# Tuning an antibody Fv against a Paracoccaceae monooxygenase

The target is an antibiotic biosynthesis monooxygenase from Paracoccaceae.

Target sequence: MIHEVAAIQIKPEAGILFERAFLRAVPLFERAKGCRFIRLERSVEDPLRYLIVIGWDMIEDHVSGFRSSEDYGRWRDLVGDLFAAPPLVDHTEVIVAYSLKDIG

Starting Fv, numbered sequentially along the heavy (H:) and light (L:) chains: VH: EVQLVESGGGLVQPGGSLRLSCAASGFTFSIYATHWVRQAPGKGLEWVASILAALGRISYADSVKGRFTISADTSKNTAYLQMNSLRAEDTAVYYCARENNDADVPADSYLFDYWGQGTLVTVSS VL: DIQMTQSPSSLSASVGDRVTITCRASQSISNLLAWYQQKPGKAPKLLIYSASSLQSGVPSRFSGSRSGTDFTLTISSLQPEDFATYYCQQESTFPLTFGQGTKVEIK

Computed backbone of the complex, before any changes:
């Protein structure tokens, strides 16, 4: 499983609208082949800066599958005009995951 | 199939309390806002309150602020309306309604795509 | 608050008639207006959203239009099942507000 990690800067006064737009997009990712989870994180230091983390079975499910789909177009229509700058997108794999407070 | 089922309506005296429930099924409850909309007998529709559990957002109509509390239990797919200090003018059929969350609808749009059948609240001495 | 002024309050019509109902917003709401149908003893049902978009499963005889802050619901050929009360609702700003309703009755 690969994580897509997208760093996003949102235009002034558009943070709440972006969060709502993200919720409208959740079903698009739920039906995307190979998508396992999605989450939205908001920076504490800058409430207009967000991080999207998406779990994909394979990188090709994101870059070839989802990005070539009609649902990618819907995603861009929902959020594209809210970006202050192009998203910075990277892909990572988990090397270590360890929970210290929820081992129960 | 999307369903919303209200319960908890009944007869109550002025100054009394009542708790309404809206049980949801057929969709991911937490990412759809749930609204309460009421209709007094022979009258029109009045928006009362909303909750969007995923974002922790709550809003109230001025007519109910301080008296009504909307809440949700996402583990039960249920929204609640706690109504305190009830008045005769609160007499209505109370509907719960799901706010649309369609990707083809603008995110700054607030409309109701599914409604329950309503529960009657009568406030009478 | 955005006031929605709906007219007429009631109308009488025959099956096959073209019916128009108007709704005016007290300020600009762009195209953010929904129309609902309500039959006696039933919950409202969404017909039109975003002024002119037809909700899935709604017959094509229903249509909506906008001119500035004036909005119109049209039923091109009234059917027996269309006798109901119709409400507009502004989708734009809390508190969400409805028109007072238009009752469509058999002539």

All structures and effects described here are model predictions, untested by experiment.

## H:E99R + H:A103L + H:D104G + H:A107P

What do these CDR-H3 replacements do to the starting design? Predicted binding is greatly reduced, and the variant cannot be placed reliably on the target. Originally, H:Glu99 and H:Asp104 form salt bridges with target Arg20 and Arg74, H:Ala103 touches target Leu28, and the H:Ala107 backbone hydrogen-bonds to Arg20. Removing both acids probably hurts against this arginine-rich surface, and proline may also distort the loop.

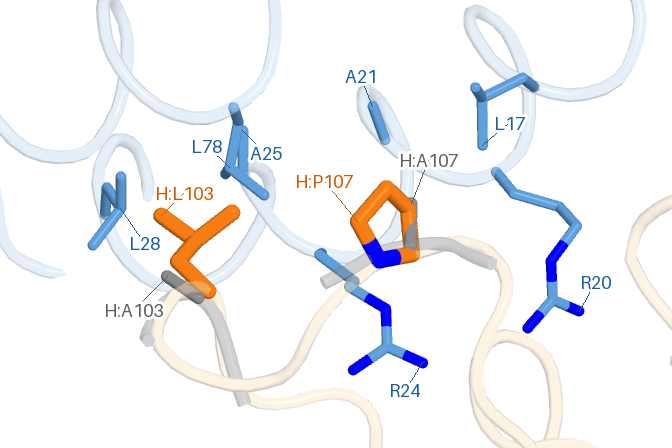
H:A107P and H:A103L overlaid on the earlier pose near target Arg20, Ala21 and Leu28, with old side chains gray, new ones orange and target residues blue. These views use one predicted model apiece and draw its polar contacts as dashes; the description keeps to bonds found in a majority of the models.

## H:L55F + H:E99N

How does an aromatic ring in CDR-H2 fare alongside a neutral amide in CDR-H3? The variant is a far poorer predicted binder, with no dependable pose. H:Leu55 lies against target Glu19, Arg20 and Leu23 on a helix, where phenylalanine may be too bulky. Asparagine also lacks the charge that pairs H:Glu99 with Arg20.

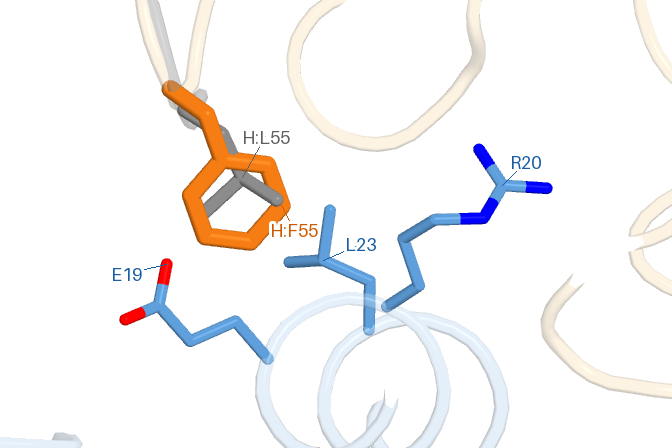
H:L55F overlaid on the earlier pose beside target Glu19, Arg20 and Leu23.

## H:A33G + H:N101F + H:A103S + H:P106K

What follows from changing CDR-H1 and CDR-H3 together? This set is predicted to diminish binding sharply. H:Phe101 reaches target Pro27 but cannot make asparagine's hydrogen bonding to the target backbone at Leu23 and Arg24. H:Ser103 trades target Leu28 for a hydrogen bond to Arg74, and H:Asn100 loses its bond to Arg24. H:Lys106 keeps its backbone bond to Arg24, while position H:33 stays off the interface. Lost polar contacts or a less rigid loop could be responsible.

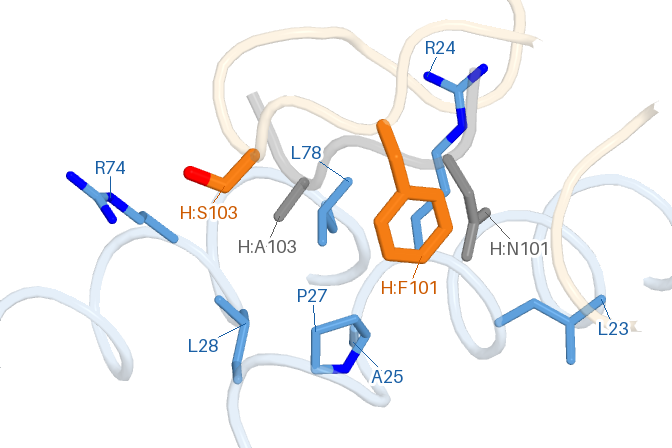
H:N101F and H:A103S near target Leu23, Arg24, Pro27, Leu28 and Arg74.

## H:R57L + H:N101H

What about leucine in CDR-H2 and histidine in CDR-H3? Predicted binding is improved, and this variant becomes the current lead. H:His101 preserves the hydrogen bonding to the target backbone while its ring adds contact with target Leu23 and Pro27. H:Leu57 rests against target Arg20, whereas the arginine touched Ile16, and removing a positive charge here may ease repulsion. Elsewhere, H:Glu99 gains a salt bridge to Arg24 and H:Asp108 meets Leu17, though H:Asn100 loses its side-chain bond to Arg24. Either replacement could be behind the gain.

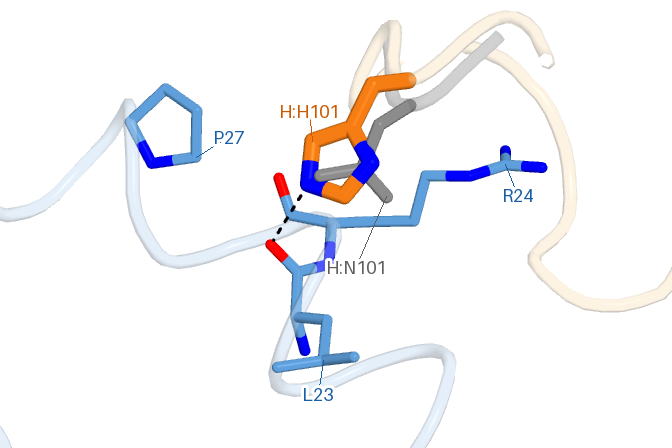
H:N101H beside target Leu23, Arg24 and Pro27.

## H:I31W + H:L55A + H:D108N

What happens when one hydrophobic side chain grows, another shrinks and an acid turns neutral? The variant is predicted to bind much more weakly than the current lead, and its placement is uncertain. Tryptophan may crowd the spot where H:Ile31 meets target Leu23 and Val26, while alanine would cover less of the helix than H:Leu55. H:Asp108, next to target Leu17, also gives up its charge.

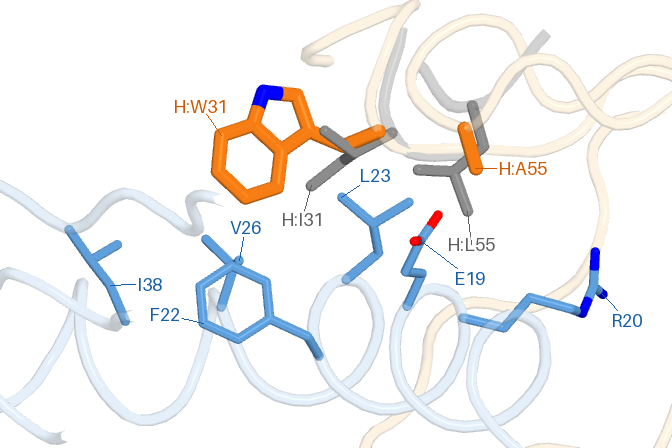
H:L55A and H:I31W near target Glu19, Arg20, Leu23 and Val26.

## H:L52M + H:E99N + H:Y110F

How do these fairly modest chemical changes play out? Predicted binding is strongly reduced, and no trustworthy pose emerges. In the current lead, H:Leu52 touches target Arg20 and Leu23, and H:Tyr110 touches Arg20. Methionine and phenylalanine keep much of their character, so a likelier cause is the loss of H:Glu99, which bridges to both Arg20 and Arg24.

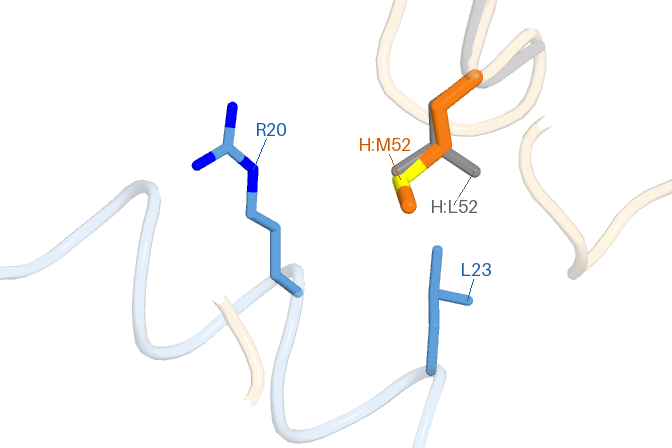
H:L52M beside target Arg20 and Leu23.

## H:I31F + H:L57Y + H:H101Y + H:D104G

What is the effect of three aromatic replacements and a glycine? The result is a poorer predicted binder. H:Phe31 keeps isoleucine's contacts, and H:Tyr57 moves from target Arg20 to Ile16 and hydrogen-bonds to Glu19. H:Tyr101 retains the bonding to the target backbone but loses Pro27. Glycine gives up the H:Asp104 salt bridge to target Arg74, plausibly costing more than the rings return.

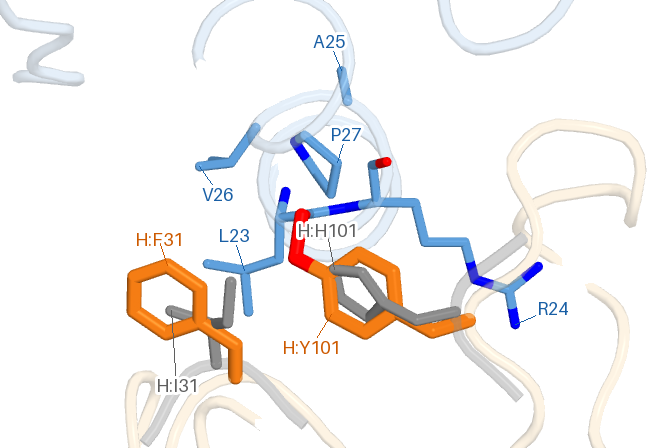
H:H101Y and H:I31F along target Leu23, Arg24, Val26 and Pro27.

## H:I31N + H:E99D + H:D102Q + H:A103W

What if a shorter acid arrives with two amides and a tryptophan? Predicted binding is reduced by a wide margin, with no settled pose. H:Asp99 keeps the charge but may not reach the target arginines. H:Asn31 is a polar substitute beside hydrophobic target Leu23 and Val26, and tryptophan may not fit where H:Ala103 meets Leu28 and Arg74. H:Asp102 only grazes Arg24, so its role is harder to judge.

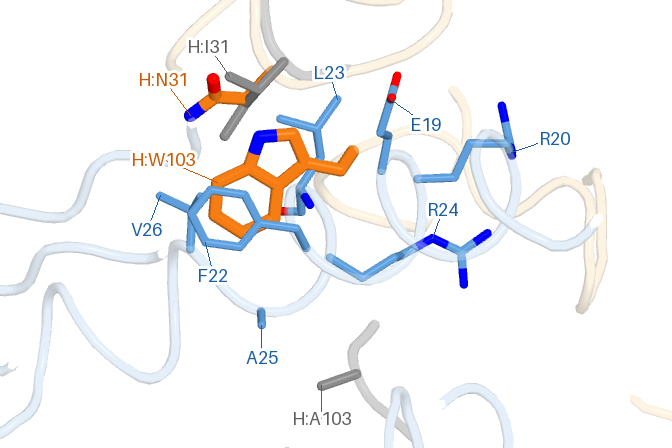
H:A103W and H:I31N overlaid on the earlier pose near target Leu23, Arg24 and Val26.

## H:L57R + H:D102V + H:A107V + H:S109G

How does restoring the CDR-H2 arginine combine with changes in CDR-H3? The variant is predicted to bind far more weakly and cannot be positioned with confidence. H:Ala107 sits against target Arg20 and Ala21, perhaps leaving no room for a branched valine. Glycine may loosen the backbone through which H:Ser109 bonds to target Arg24. Gaining arginine and losing aspartate also makes the binder more positive, which likely suits this surface poorly.

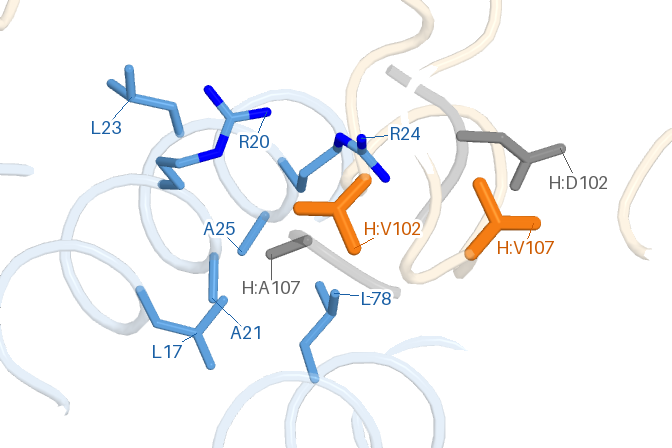
H:A107V and H:D102V overlaid on the earlier pose near target Arg20, Ala21 and Arg24.

## H:L55K + H:V105T

What comes of making two hydrophobic positions polar? The pair is predicted to diminish binding severely, leaving the pose unresolved. Lysine might in principle pair with target Glu19, but it also brings charge close to Arg20 and Leu23, where H:Leu55 offers a nonpolar surface. H:Val105 bonds to target Arg24 through its backbone, which threonine could also do, so suspicion falls mainly on the lysine.

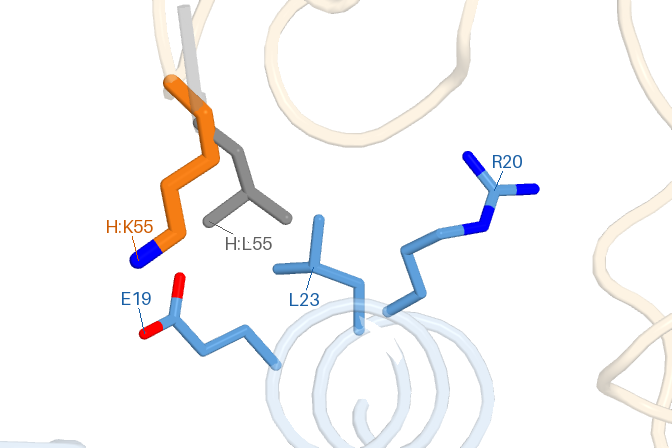
H:L55K overlaid on the earlier pose beside target Glu19, Arg20 and Leu23.

## H:L55M + H:A103Y + H:V105L + H:A107S

How does the interface respond to somewhat larger side chains? This is a much poorer predicted binder, without a reliable pose. Methionine is hydrophobic but lacks the branched shape of H:Leu55. Tyrosine and serine enlarge alanines that lie close to target Leu28 and Ala21, respectively, and H:Leu105 adds bulk in a stretch that bonds to Arg24. Crowding is a plausible explanation.

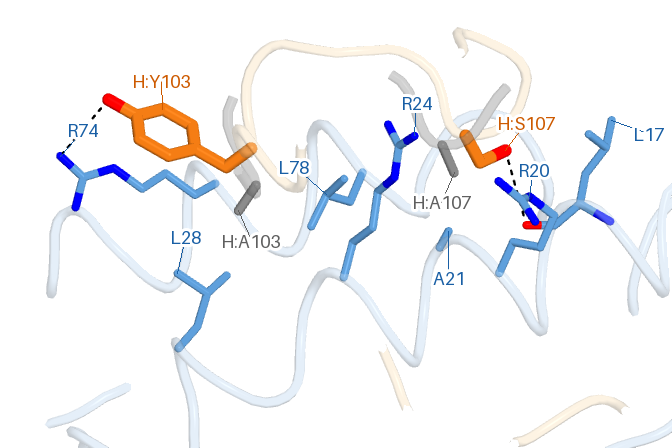
H:A107S and H:A103Y near target Arg20, Ala21, Leu28 and Arg74.

## H:N100L + H:Y110F + L:L32K + L:S53T

What happens when both chains change? The variant is predicted to bind more tightly and takes over as the current lead. H:Leu100 only brushes target Arg24, where asparagine made a backbone hydrogen bond. H:Phe110 stays against Arg20, suggesting that the tyrosine hydroxyl is dispensable. Neither light-chain position makes steady contact.

Meanwhile, H:Glu99 loses its bridge to Arg20, H:Ala54 leaves target Leu23, and H:His101 leaves Pro27. These contacts do not explain the gain.

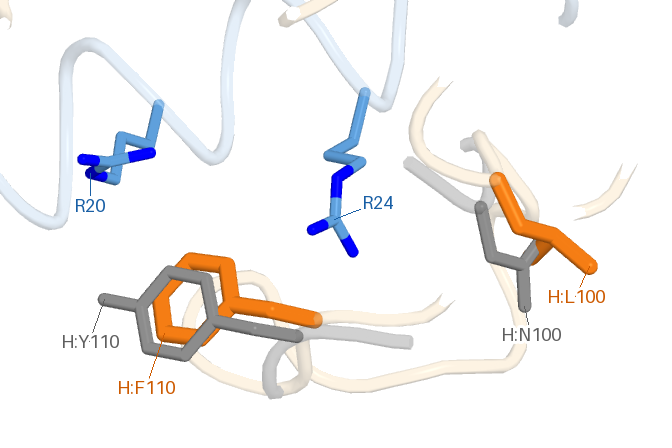
H:Y110F and H:N100L beside target Arg20 and Arg24.

## H:H101F + H:A103D + H:P106K

What do a phenyl ring and two new charges do in CDR-H3? Predicted binding is greatly reduced. H:Asp103 leaves target Leu28 to form salt bridges with Arg31 and Arg74, H:Lys106 pairs with target Asp81, and H:Phe101 reaches Pro27. H:Glu99 even regains Arg20. However, H:Asp104 loses Arg74 and H:Ile31 loses Val26.

New salt bridges evidently do not guarantee a better prediction. Both variants with H:Phe101 and H:Lys106 fare badly, so the polar side chain at H:101 or the rigid proline may matter.

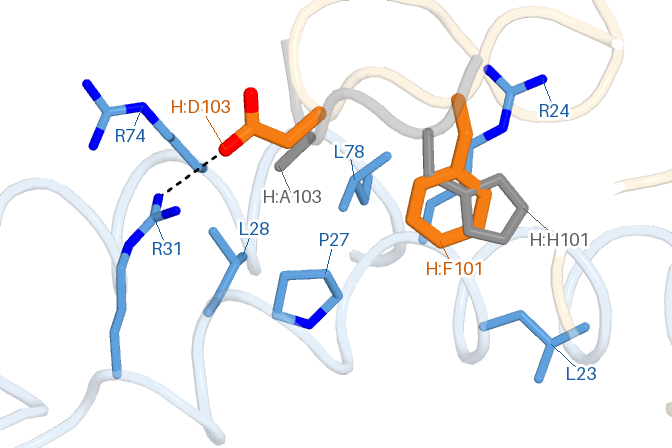
H:A103D and H:H101F near target Leu23, Pro27, Leu28, Arg31 and Arg74.

## H:Y32L + H:L52R

How does a leucine in CDR-H1 pair with an arginine in CDR-H2? The variant is predicted to bind much more weakly, and its pose is unreliable. H:Leu52 contacts target Arg20 and Leu23, so arginine would face a like charge and a hydrophobic side chain. H:Tyr32 has no steady target contact, though it may support the neighboring loops.

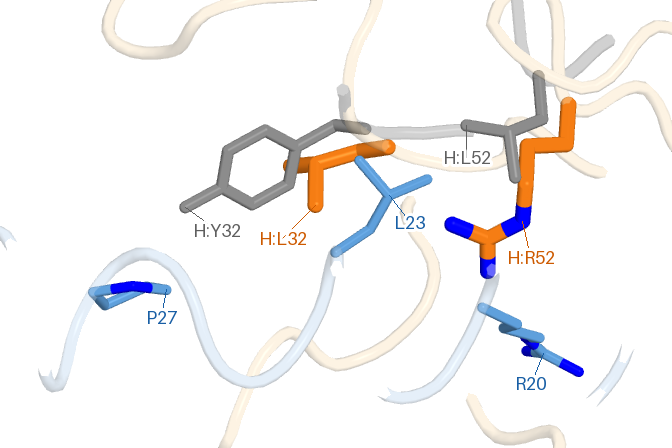
H:L52R and H:Y32L near target Arg20, Leu23 and Pro27.

## H:L55Q + H:L100F + H:V105S + H:S109A

What does glutamine in CDR-H2 do alongside a reworked CDR-H3? The combination is predicted to diminish binding steeply, and no convincing pose is found. H:Leu100 and H:Val105 touch the target only lightly, and H:Ser109 bonds to Arg24 through its backbone, so their replacements might act through loop shape. Glutamine more directly removes the hydrophobic cover that H:Leu55 gives target Leu23.

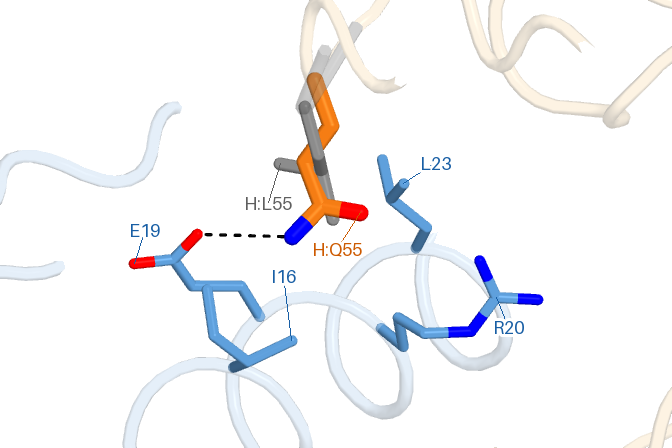
H:L55Q near target Ile16, Glu19, Arg20 and Leu23.

## H:L55F + H:L100N + H:F110L

What if leucine and phenylalanine trade places while asparagine returns? The outcome is a far poorer predicted binder that cannot be placed reliably. H:Leu110 lacks the ring that lay against target Arg20, and H:Asn100 undoes part of the current lead. As with every variant that replaces H:Leu55, the pose is lost, which suggests a close fit there, although that position never changes alone.

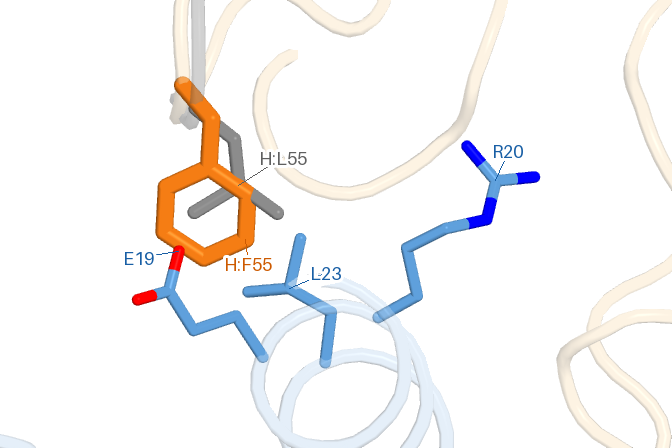
H:L55F beside target Glu19, Arg20 and Leu23.

## H:V105K + H:L111N + L:S30D

What do polar replacements in CDR-H3 and CDR-L1 achieve? Predicted binding is improved, making this variant the current lead. H:Val105 grazed target Arg24 and Leu78, whereas H:Lys105 grazes only Leu78. Positions H:111 and L:30 make no steady contact before or after. Effects on loop shape or overall electrostatics are possible, but the contacts offer no explanation.

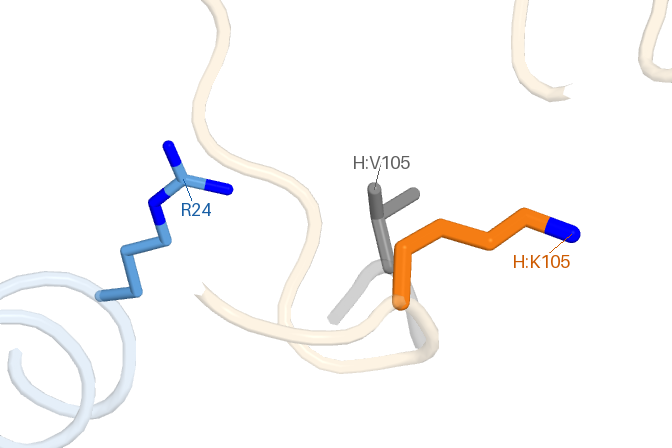
H:V105K beside target Arg24.

## The best design and what the target wants

The best design carries H:R57L + H:N101H, H:N100L + H:Y110F + L:L32K + L:S53T, and H:V105K + H:L111N + L:S30D. It is predicted to bind far more tightly than the start, with a confidently modelled interface.

Final sequence: VH: EVQLVESGGGLVQPGGSLRLSCAASGFTFSIYATHWVRQAPGKGLEWVASILAALGLISYADSVKGRFTISADTSKNTAYLQMNSLRAEDTAVYYCARELHDADKPADSFNFDYWGQGTLVTVSS VL: DIQMTQSPSSLSASVGDRVTITCRASQSIDNKLAWYQQKPGKAPKLLIYSASTLQSGVPSRFSGSRSGTDFTLTISSLQPEDFATYYCQQESTFPLTFGQGTKVEIK

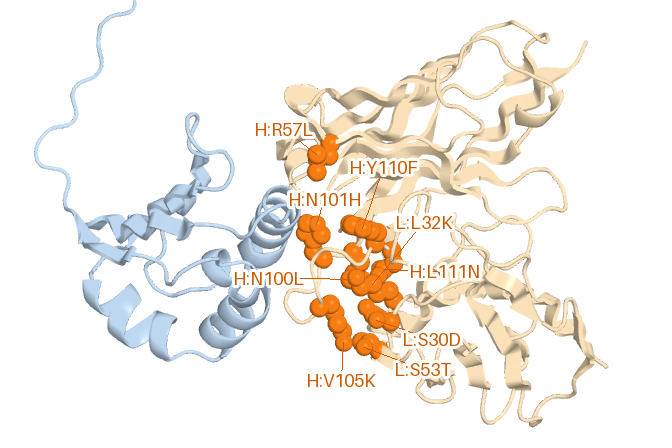
The whole final complex, with the target pale blue, the binder pale orange and side chains that differ from the start shown as orange spheres.

The heavy chain carries the interface, and because replacements always come in groups, the preferences at each position are inferences. Along the target helix bearing Arg20 and Leu23, the predictions favor aliphatic side chains: H:Ile31, H:Leu52, H:Leu57 and especially H:Leu55. They also favor H:His101, a polar ring, against Leu23 and Arg24, and an aromatic ring at H:110 against Arg20.

The target's arginines appear to want acids, with H:Glu99 pairing with Arg24 and H:Asp104 with Arg74. The backbone at H:Pro106 and H:Ser109 also holds Arg24, while small alanines at H:103 and H:107 fit against target Leu28 and Ala21.

The predictions argue against replacing H:Leu55, removing or shortening those acids, enlarging those alanines, or putting positive charge on CDR-H2 near Arg20. They leave more freedom at lightly engaged or noncontacting positions such as H:100, H:105 and H:111.